# Mutating a nanobody against a SnoaL-like domain-containing protein

The target is a SnoaL-like domain-containing protein from Actinomycetota.

Target sequence: MGRDAVTGWVERYEQAWRAQDVDGLDRLFAEDARYLRSPYDPEPLEGLDAIRGFWADPTPFTMTAAVIAADGPDAVVRVEVRYGGDKPQEYRDLWVLRFGPDGRAELFEEWAYWPEKTYTVAE

Starting nanobody, numbered sequentially along the chain: QVQLQESGGGLVQAGGSLRLSCVASGRTFSNYLVVWFRQAPGKERKFVAAIRLENTSYAESVKGRFTISRDNAKNTVHLQMNSLKPEDTAVYYCHSRVGKPGPPYWGKGTQVTVSS

The predicted pose of the binder on its target:
């Protein structure tokens, strides 16, 4: 995947999120895609139906994204998301992506950090 | 860590009402996304309703009948279920997360049974 193709994919991801287009997710994710919400996600989303179930977030947001690496099927995207309201929430993220030959993601792994997130996990 | 506990399930006749609650402990979840899912025997979990801040979303099959709401003072989310139908019979799960990233939190579920 070249940088332009990765950028296009990121734009479609944002559009699907903003529109809550659950049915359209088969254009973004392979049928057997894995979606990790963190590197140590104890319950990875396995397959398109699981990813569709996760998509339910009606909150308006702003997002910026930049492709910082693209190498064959692999890409890294730097993302910043902000939710509005009286107490805005924000996070910065790295999306680690692996694409299949049809341009759908086979792996989507988030490496997110937010204000007040500790460096080490308090277990 | 956030621990979630559902309550308010039970047996009700068709046309009746139930009010489910999801109480969080460990951390305030006032700005977290909270989603109700339901799972009938032998079927996959299905989206019912979601809330974050003042924004709500509903599955088409429950619009106009179910209302999701949040009481931040009690760290609780409610699902008011009216005009219940036998097809609403399922285990109802509370799910929460900070955003799209981050660890998911799930409750253990509460059974809702709607008799015809």
């Amino acid at each position: 995947m070249g940088r332009d193709a990765v950028t296009g994919w990121v734009e479609r991801y944002e559009q699907a999120w903003r529109a809550q287009d659950v049915d359209g997710l088969d254009r973004l994710f392979a049928e057997d895609a894995r979606y990790l919400r963190s590197p140590y996600d104890p319950e990875p989303l396995e397959g398109l139906d699981a990813i569709r179930g996760f998509w339910a977030d009606p909150t308006p947001f702003t997002m910026t994204a930049a492709v910082i690496a693209a190498d064959g099927p692999d890409a890294v995207v730097r993302v910043e998301v902000r939710y509005g309201g009286d107490k805005p929430q924000e996070y910065r993220d790295l999306w680690v992506l692996r694409f299949g030959p049809d341009g759908r993601a086979e792996l989507f792994e988030e490496w997110a950090y937010w204000p007040e997130k500790t460096y080490t996990v308090a277990e | 860590q956030v621990q979630l506990q559902e309550s308010g399930g039970g047996l009700v006749q068709a046309g009746g009402s139930l009010r489910l609650s999801c109480v969080a402990s460990g951390r305030t979840f006032s700005n977290y996304l909270v989603v109700w899912f339901r799972q009938a025997p032998g079927k996959e979990r299905k989206f019912v309703a979601a809330i974050r801040l003042e924004n709500t979303s509903y599955a088409e099959s429950v619009k106009g009948r179910f209302t999701i709401s949040r009481d931040n003072a009690k760290n609780t989310v409610h699902l008011q279920m009216n005009s219940l139908k036998p097809e609403d019979t399922a285990v109802y799960y509370c799910h929460s997360r900070v955003g799209k990233p981050g660890p998911p939190y799930w409750g253990k579920g509460t059974q809702v049974t709607v008799s015809s």

All structures and effects here come from comparing computed models, not from measurement.

## Design 1: N55L and R97V

With N55L and R97V in place, predicted binding falls. In the starting nanobody, Asn55 in CDR2 rests against the target's Pro58, Thr59 and Pro60. Arg97 in CDR3 lies on target Phe54 and hydrogen-bonds to its backbone, which a valine side chain cannot do. The variant has no reliable pose, so its contacts are unknown, and either mutation could be responsible.

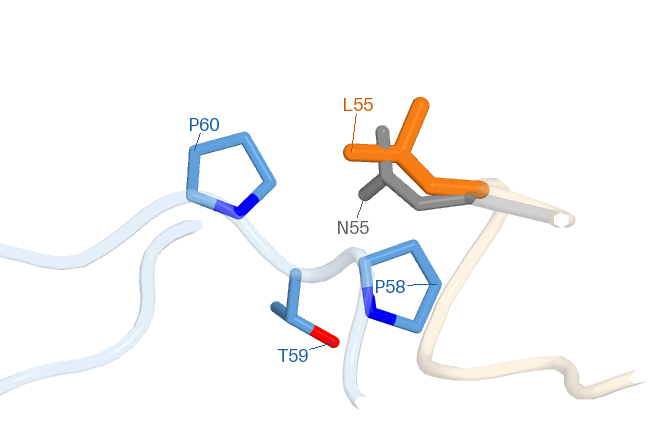
N55L laid onto the earlier pose near Pro58, Thr59 and Pro60, with the old side chain gray, the new one orange and target residues blue. Here and below, any dashes link polar atoms that lie close in one sampled model; some don't hold up in repeat predictions, and the text doesn't count them.

## Design 2: N31D and K100W

With N31D and K100W, the modelled complex seems more loosely bound. Asn31 in CDR1 touches target Gln89 and hydrogen-bonds to it through its own backbone, while Lys100 in CDR3 leans on target Trp17 and Phe54. The pair adds an acid and swaps a flexible cation for a bulky ring. The variant cannot be placed with confidence, and the two effects cannot be separated.

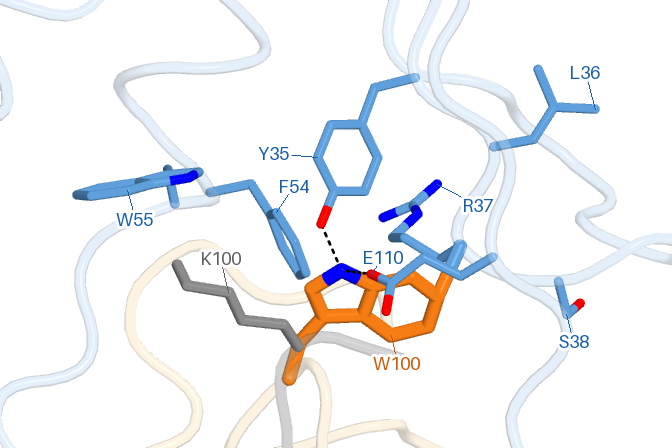
K100W with nearby target residues, including Arg37, Phe54, Trp55 and Glu110.

## Design 3: R52K and L53V

The combined R52K and L53V change is predicted to hurt binding. Arg52 in CDR2 forms a salt bridge with target Asp57 and hydrogen bonds with Thr59 and Gln89, whereas the neighboring Leu53 only grazes the target. Lysine keeps the charge but lacks arginine's broad guanidinium group, so it may not sustain that network. This is an inference, since the pose is uncertain and both residues change.

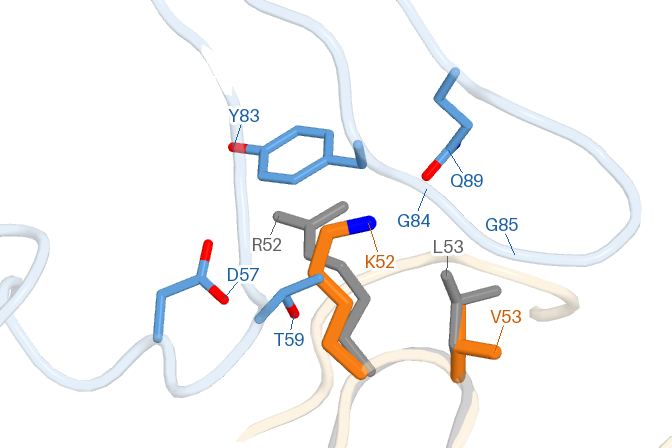
R52K and L53V laid onto the earlier pose near target Asp57, Thr59, Gly84, Gly85 and Gln89.

## Design 4: L33Q and G102V

For the L33Q and G102V variant, computed affinity falls relative to the working design. Leu33 in CDR1 sits against target Asp57, and Gly102 in CDR3 makes a backbone-to-backbone hydrogen bond with target Arg37. Glutamine makes the first site polar, and valine restricts the backbone at the second. Either might matter, but no dependable pose emerges.

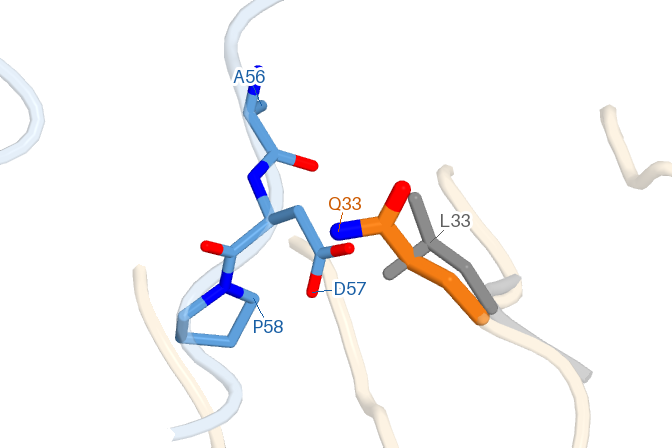
L33Q laid onto the earlier pose beside target Ala56, Asp57 and Pro58.

## Design 5: G99D

The G99D mutant is expected to bind less avidly than the working design. Gly99 in CDR3 only brushes target Tyr83, and the mutant's placement is unresolved, so contacts explain little. The loop may need glycine's flexibility, or the added charge may suit this acidic target poorly.

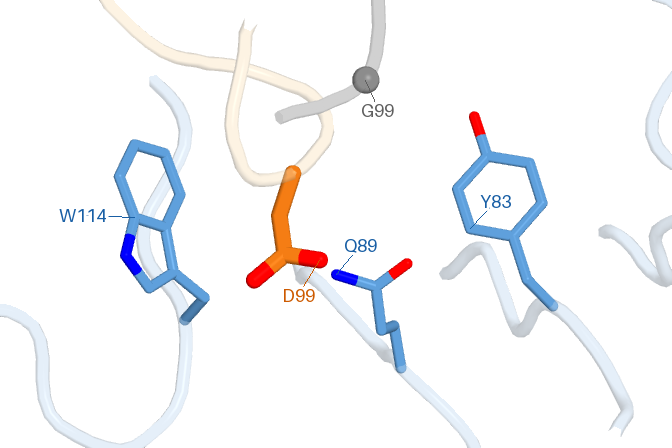
G99D laid onto the earlier pose near target Tyr83, Gln89 and Trp114.

## Design 6: N55Q

The N55Q variant is a worse predicted binder than the working design. Glutamine keeps the amide of Asn55 but extends it by a methylene, and the model no longer settles on a pose. A longer, more flexible polar side chain may fit poorly against the target's Pro58, Thr59 and Pro60, a largely nonpolar stretch.

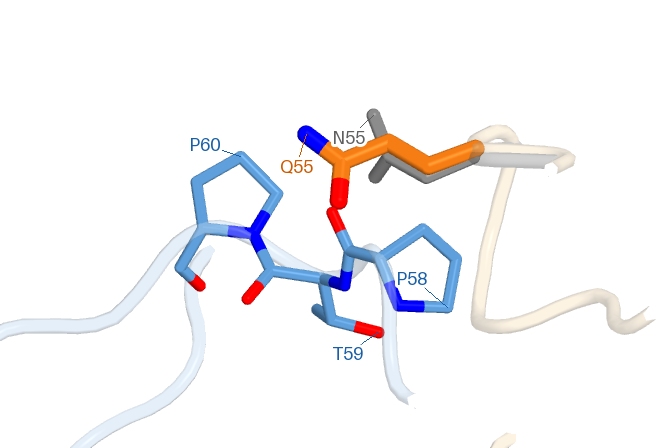
N55Q laid onto the earlier pose against target Pro58, Thr59 and Pro60.

## Design 7: V98N

With V98N in place, modelled binding drops. Val98 in CDR3 makes only glancing contact with target Gln89, and the variant's position is uncertain. The contacts do not account for the loss, though the branched valine may help shape the loop.

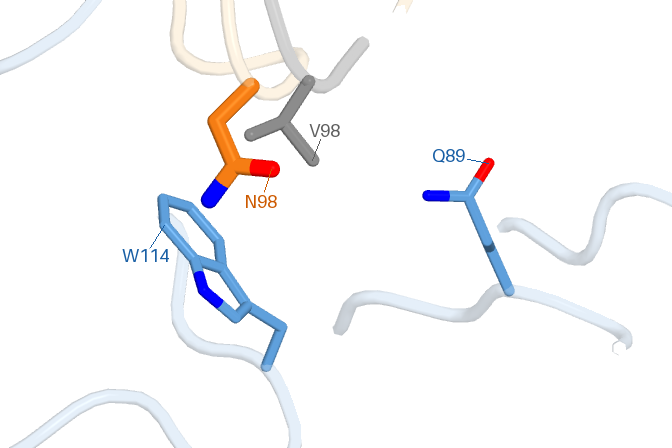
V98N laid onto the earlier pose near target Gln89 and Trp114.

## Design 8: R97V and G102N

With R97V and G102N, the predicted complex seems less tightly held. Valine gives up the reach and hydrogen bonding that Arg97 uses at target Phe54. Asparagine adds a side chain where the backbone of Gly102 meets target Arg37. Without a trustworthy pose, neither can be singled out.

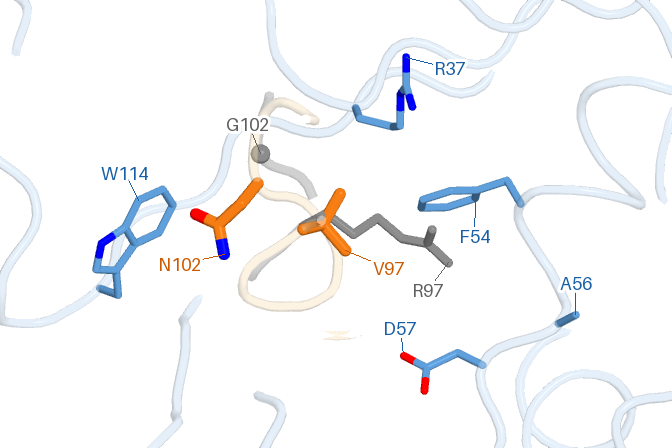
G102N and R97V with target Arg37, Phe54, Ala56, Asp57 and Trp114.

## Design 9: R97K and G99A

Together, R97K and G99A hurt computed binding. Both are modest: lysine preserves the charge beside target Phe54, and alanine adds only a methyl near target Tyr83. Even so, the model cannot place the variant firmly. Charge alone may be insufficient at position 97, or position 99 may need glycine.

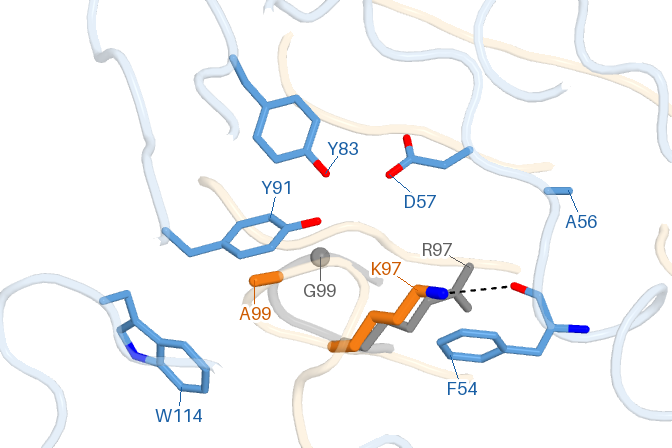
R97K and G99A with nearby target residues, including Phe54, Asp57 and Tyr83.

## Design 10: N55Q and R97M

For the N55Q and R97M variant, predicted affinity is lower than for the working design. Methionine could offer target Phe54 a long nonpolar surface, but cannot donate arginine's hydrogen bond. The pose is unresolved, and because N55Q is unfavorable alone, this says little about methionine.

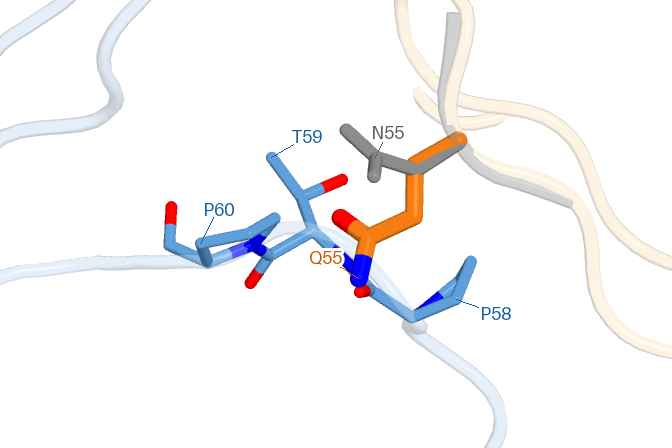
N55Q laid onto the earlier pose beside target Pro58, Thr59 and Pro60.

## Design 11: L33A

The L33A mutant should, by prediction, bind less avidly than the working design. Alanine removes most of the side chain that Leu33 sets against target Asp57, and no clear pose remains. Leucine's bulk probably helps fill the interface here, even though its partner is charged.

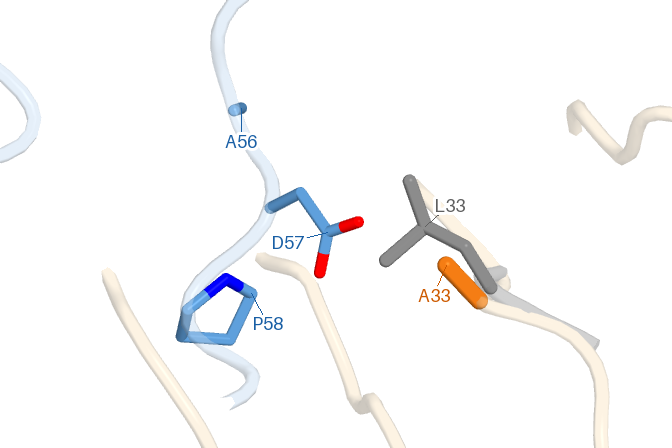
L33A laid onto the earlier pose near target Ala56, Asp57 and Pro58.

## Design 12: S57T and G102K

The variant with S57T and G102K is modelled as a poorer binder than the working design. Threonine adds a methyl where Ser57 in CDR2 meets target Pro58. Lysine at position 102 could bring a positive charge near target Arg37. Crowding and repulsion are both plausible, but the pose is too uncertain to tell.

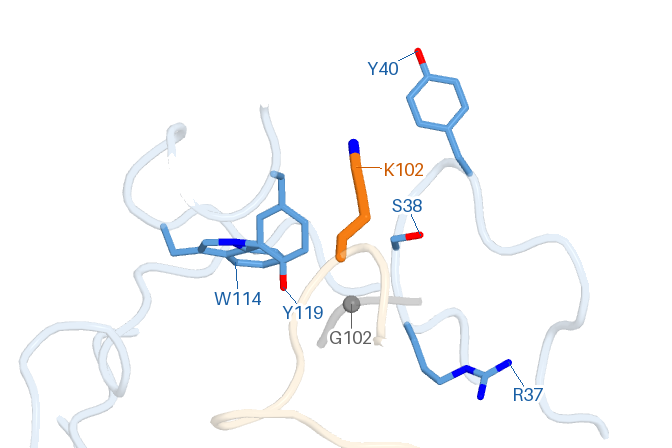
G102K with target Arg37, Ser38, Tyr40, Trp114 and Tyr119.

## Design 13: R97N

With R97N in place, predicted binding declines. Asparagine can donate hydrogen bonds, but may be too short to reach the backbone of target Phe54 or cover its ring as Arg97 does. The variant has no reliable placement. The starting sequence remains the working design.

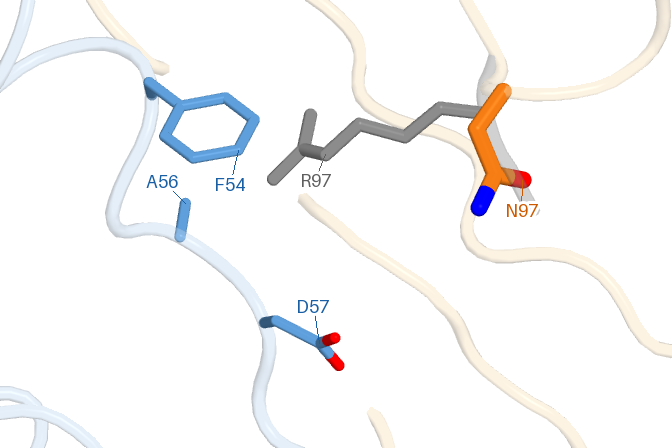
R97N laid onto the earlier pose near target Phe54, Ala56 and Asp57.

## Design 14: N55Y and K100W

With N55Y and K100W, the modelled complex seems more tightly bound. Tyr55 meets the same target residues as Asn55, namely Pro58, Thr59 and Pro60, and aromatic rings generally stack well on proline. Trp100 keeps the contact Lys100 has with target Phe54 but trades Trp17 for Arg37, whose guanidinium can favor an aromatic partner.

The nanobody also shifts on the target. Its Phe47 now touches target Val22, its Ala50 reaches Pro58, and its Ser57 leaves Pro58 to hydrogen-bond with Gln20. Binder Asn31 no longer lies against target Gln89, nor binder Arg52 against Tyr83.

K100W is also part of the weaker design 2, so its effect may depend on its partner, and neither mutation can take sole credit. This becomes the working design.

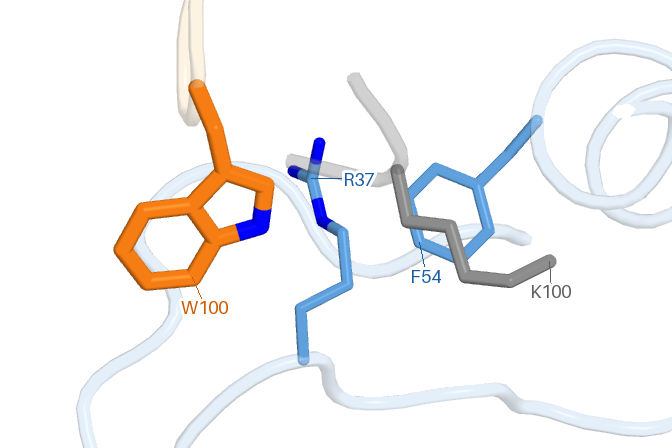
K100W near target Arg37 and Phe54, with the old binder laid onto the new pose.

## Design 15: R97H and P104F

The paired R97H and P104F change is predicted to help binding. In the shifted pose, Arg97 still lies on target Phe54 but sits close to the like-charged Arg37. His97 keeps the Phe54 contact and hydrogen-bonds to Arg37, apparently replacing a repulsion with an attraction. The earlier substitutions at 97 start from the original pose, so they are not directly comparable.

Further along CDR3, Pro104 only skims target Glu43, whereas Phe104 reaches the hydrophobic Leu45. Either mutation could supply the gain, and both are carried forward.

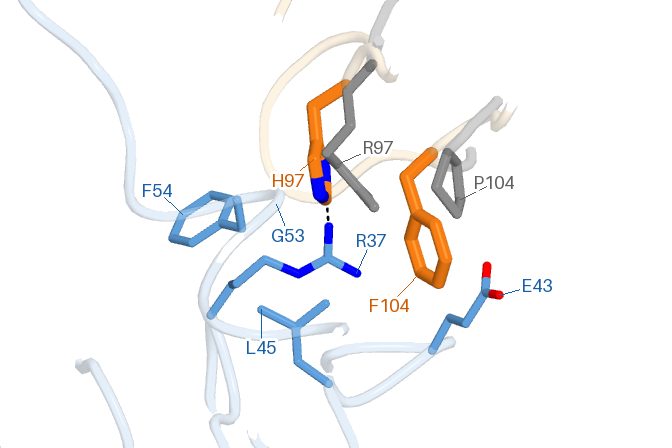
R97H and P104F with target Arg37, Glu43, Leu45, Gly53 and Phe54.

## Design 16: P101F

For the P101F variant, computed affinity rises relative to the working design. Pro101 in CDR3 touches target Pro42, while Phe101 lies against Arg37, Ser38 and Trp114. The larger ring probably buries more surface, with cationic and aromatic neighbors that both suit it. This gain belongs to a single mutation, which joins the working design.

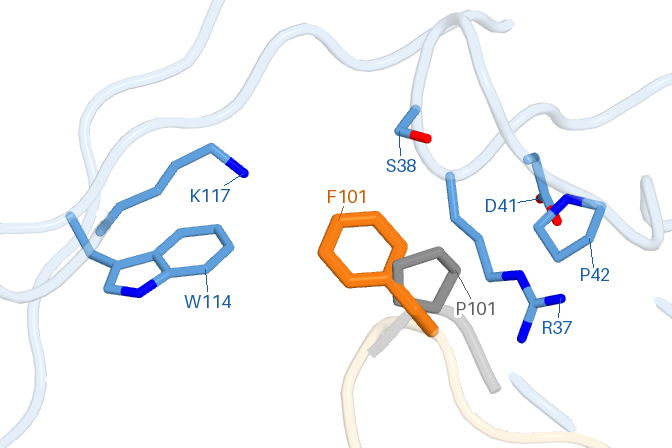
P101F with nearby target residues, including Arg37, Ser38, Pro42 and Trp114.

## Design 17: V35Y

The V35Y mutant is expected to bind far less avidly than the working design. Val35, at the end of CDR1, fits against target Ala56. With tyrosine there, the model finds no convincing pose. The site probably lacks room for a ring, so the mutation is not kept.

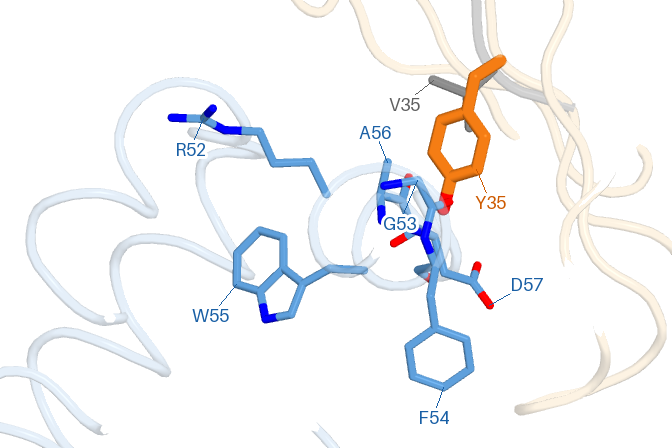
V35Y laid onto the earlier pose near the target stretch from Arg52 to Asp57.

## Design 18: Y55Q and S57I

The variant with Y55Q and S57I is a much worse predicted binder than the working design. Glutamine removes the ring lying on target Pro58, Thr59 and Pro60, and isoleucine lacks the hydroxyl that Ser57 offers target Gln20. The pose becomes unreliable. Glutamine at 55 is also unfavorable in design 6, but the shares of this loss cannot be separated.

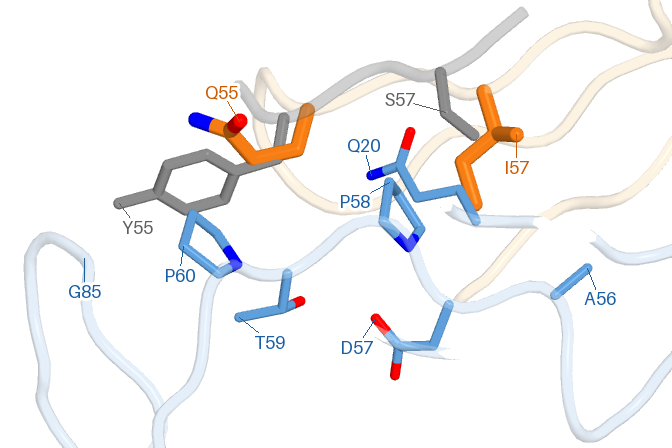
Y55Q and S57I with nearby target residues, including Gln20, Pro58, Thr59 and Pro60.

## The best design and what the target wants

Design 16 is the best overall, carrying N55Y, R97H, K100W, P101F and P104F. It is predicted to bind far better than the starting nanobody, with a confidently modelled interface.

Final sequence: QVQLQESGGGLVQAGGSLRLSCVASGRTFSNYLVVWFRQAPGKERKFVAAIRLEYTSYAESVKGRFTISRDNAKNTVHLQMNSLKPEDTAVYYCHSHVGWFGPFYWGKGTQVTVSS

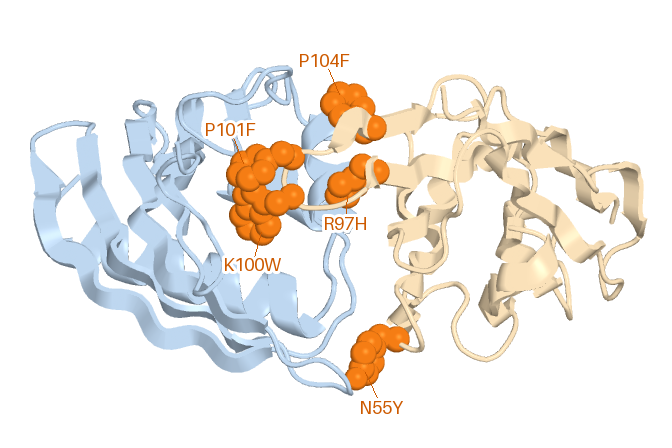
The final complex, with the target pale blue, the binder pale orange and side chains that differ from the start as orange spheres.

The predictions favor an aromatic CDR3 gathered around target Arg37. In the final model, Trp100 lies against Arg37, Tyr91 and Glu110 and hydrogen-bonds to the Arg37 backbone. Phe101 meets Arg37, Ser38 and Trp114, Phe104 covers Glu43 and Leu45, and His97 rests on Phe54, though its hydrogen bond to Arg37 is no longer seen. Of these, only Phe101 is tested alone.

Along the target loop from Ala56 to Pro60, the models favor an aromatic at binder position 55, leucine at 33 and a small hydrophobe at 35. Binder Arg52 supplies the salt bridge to Asp57 and a hydrogen bond to Thr59, and binder Ser57 offers a small polar group to Gln20. Framework residues contribute too, with Phe37 against target Arg52 and Gly53, and Phe47 against Val22 and Asp23.

The predictions argue against a bulky ring at 35, alanine at 33, glutamine at 55, asparagine at 97 or 98, and aspartate at 99. Less firmly, because the evidence comes from paired mutations, they favor keeping Arg52, Ser57 and Gly102 and keeping positive charge away from target Arg37.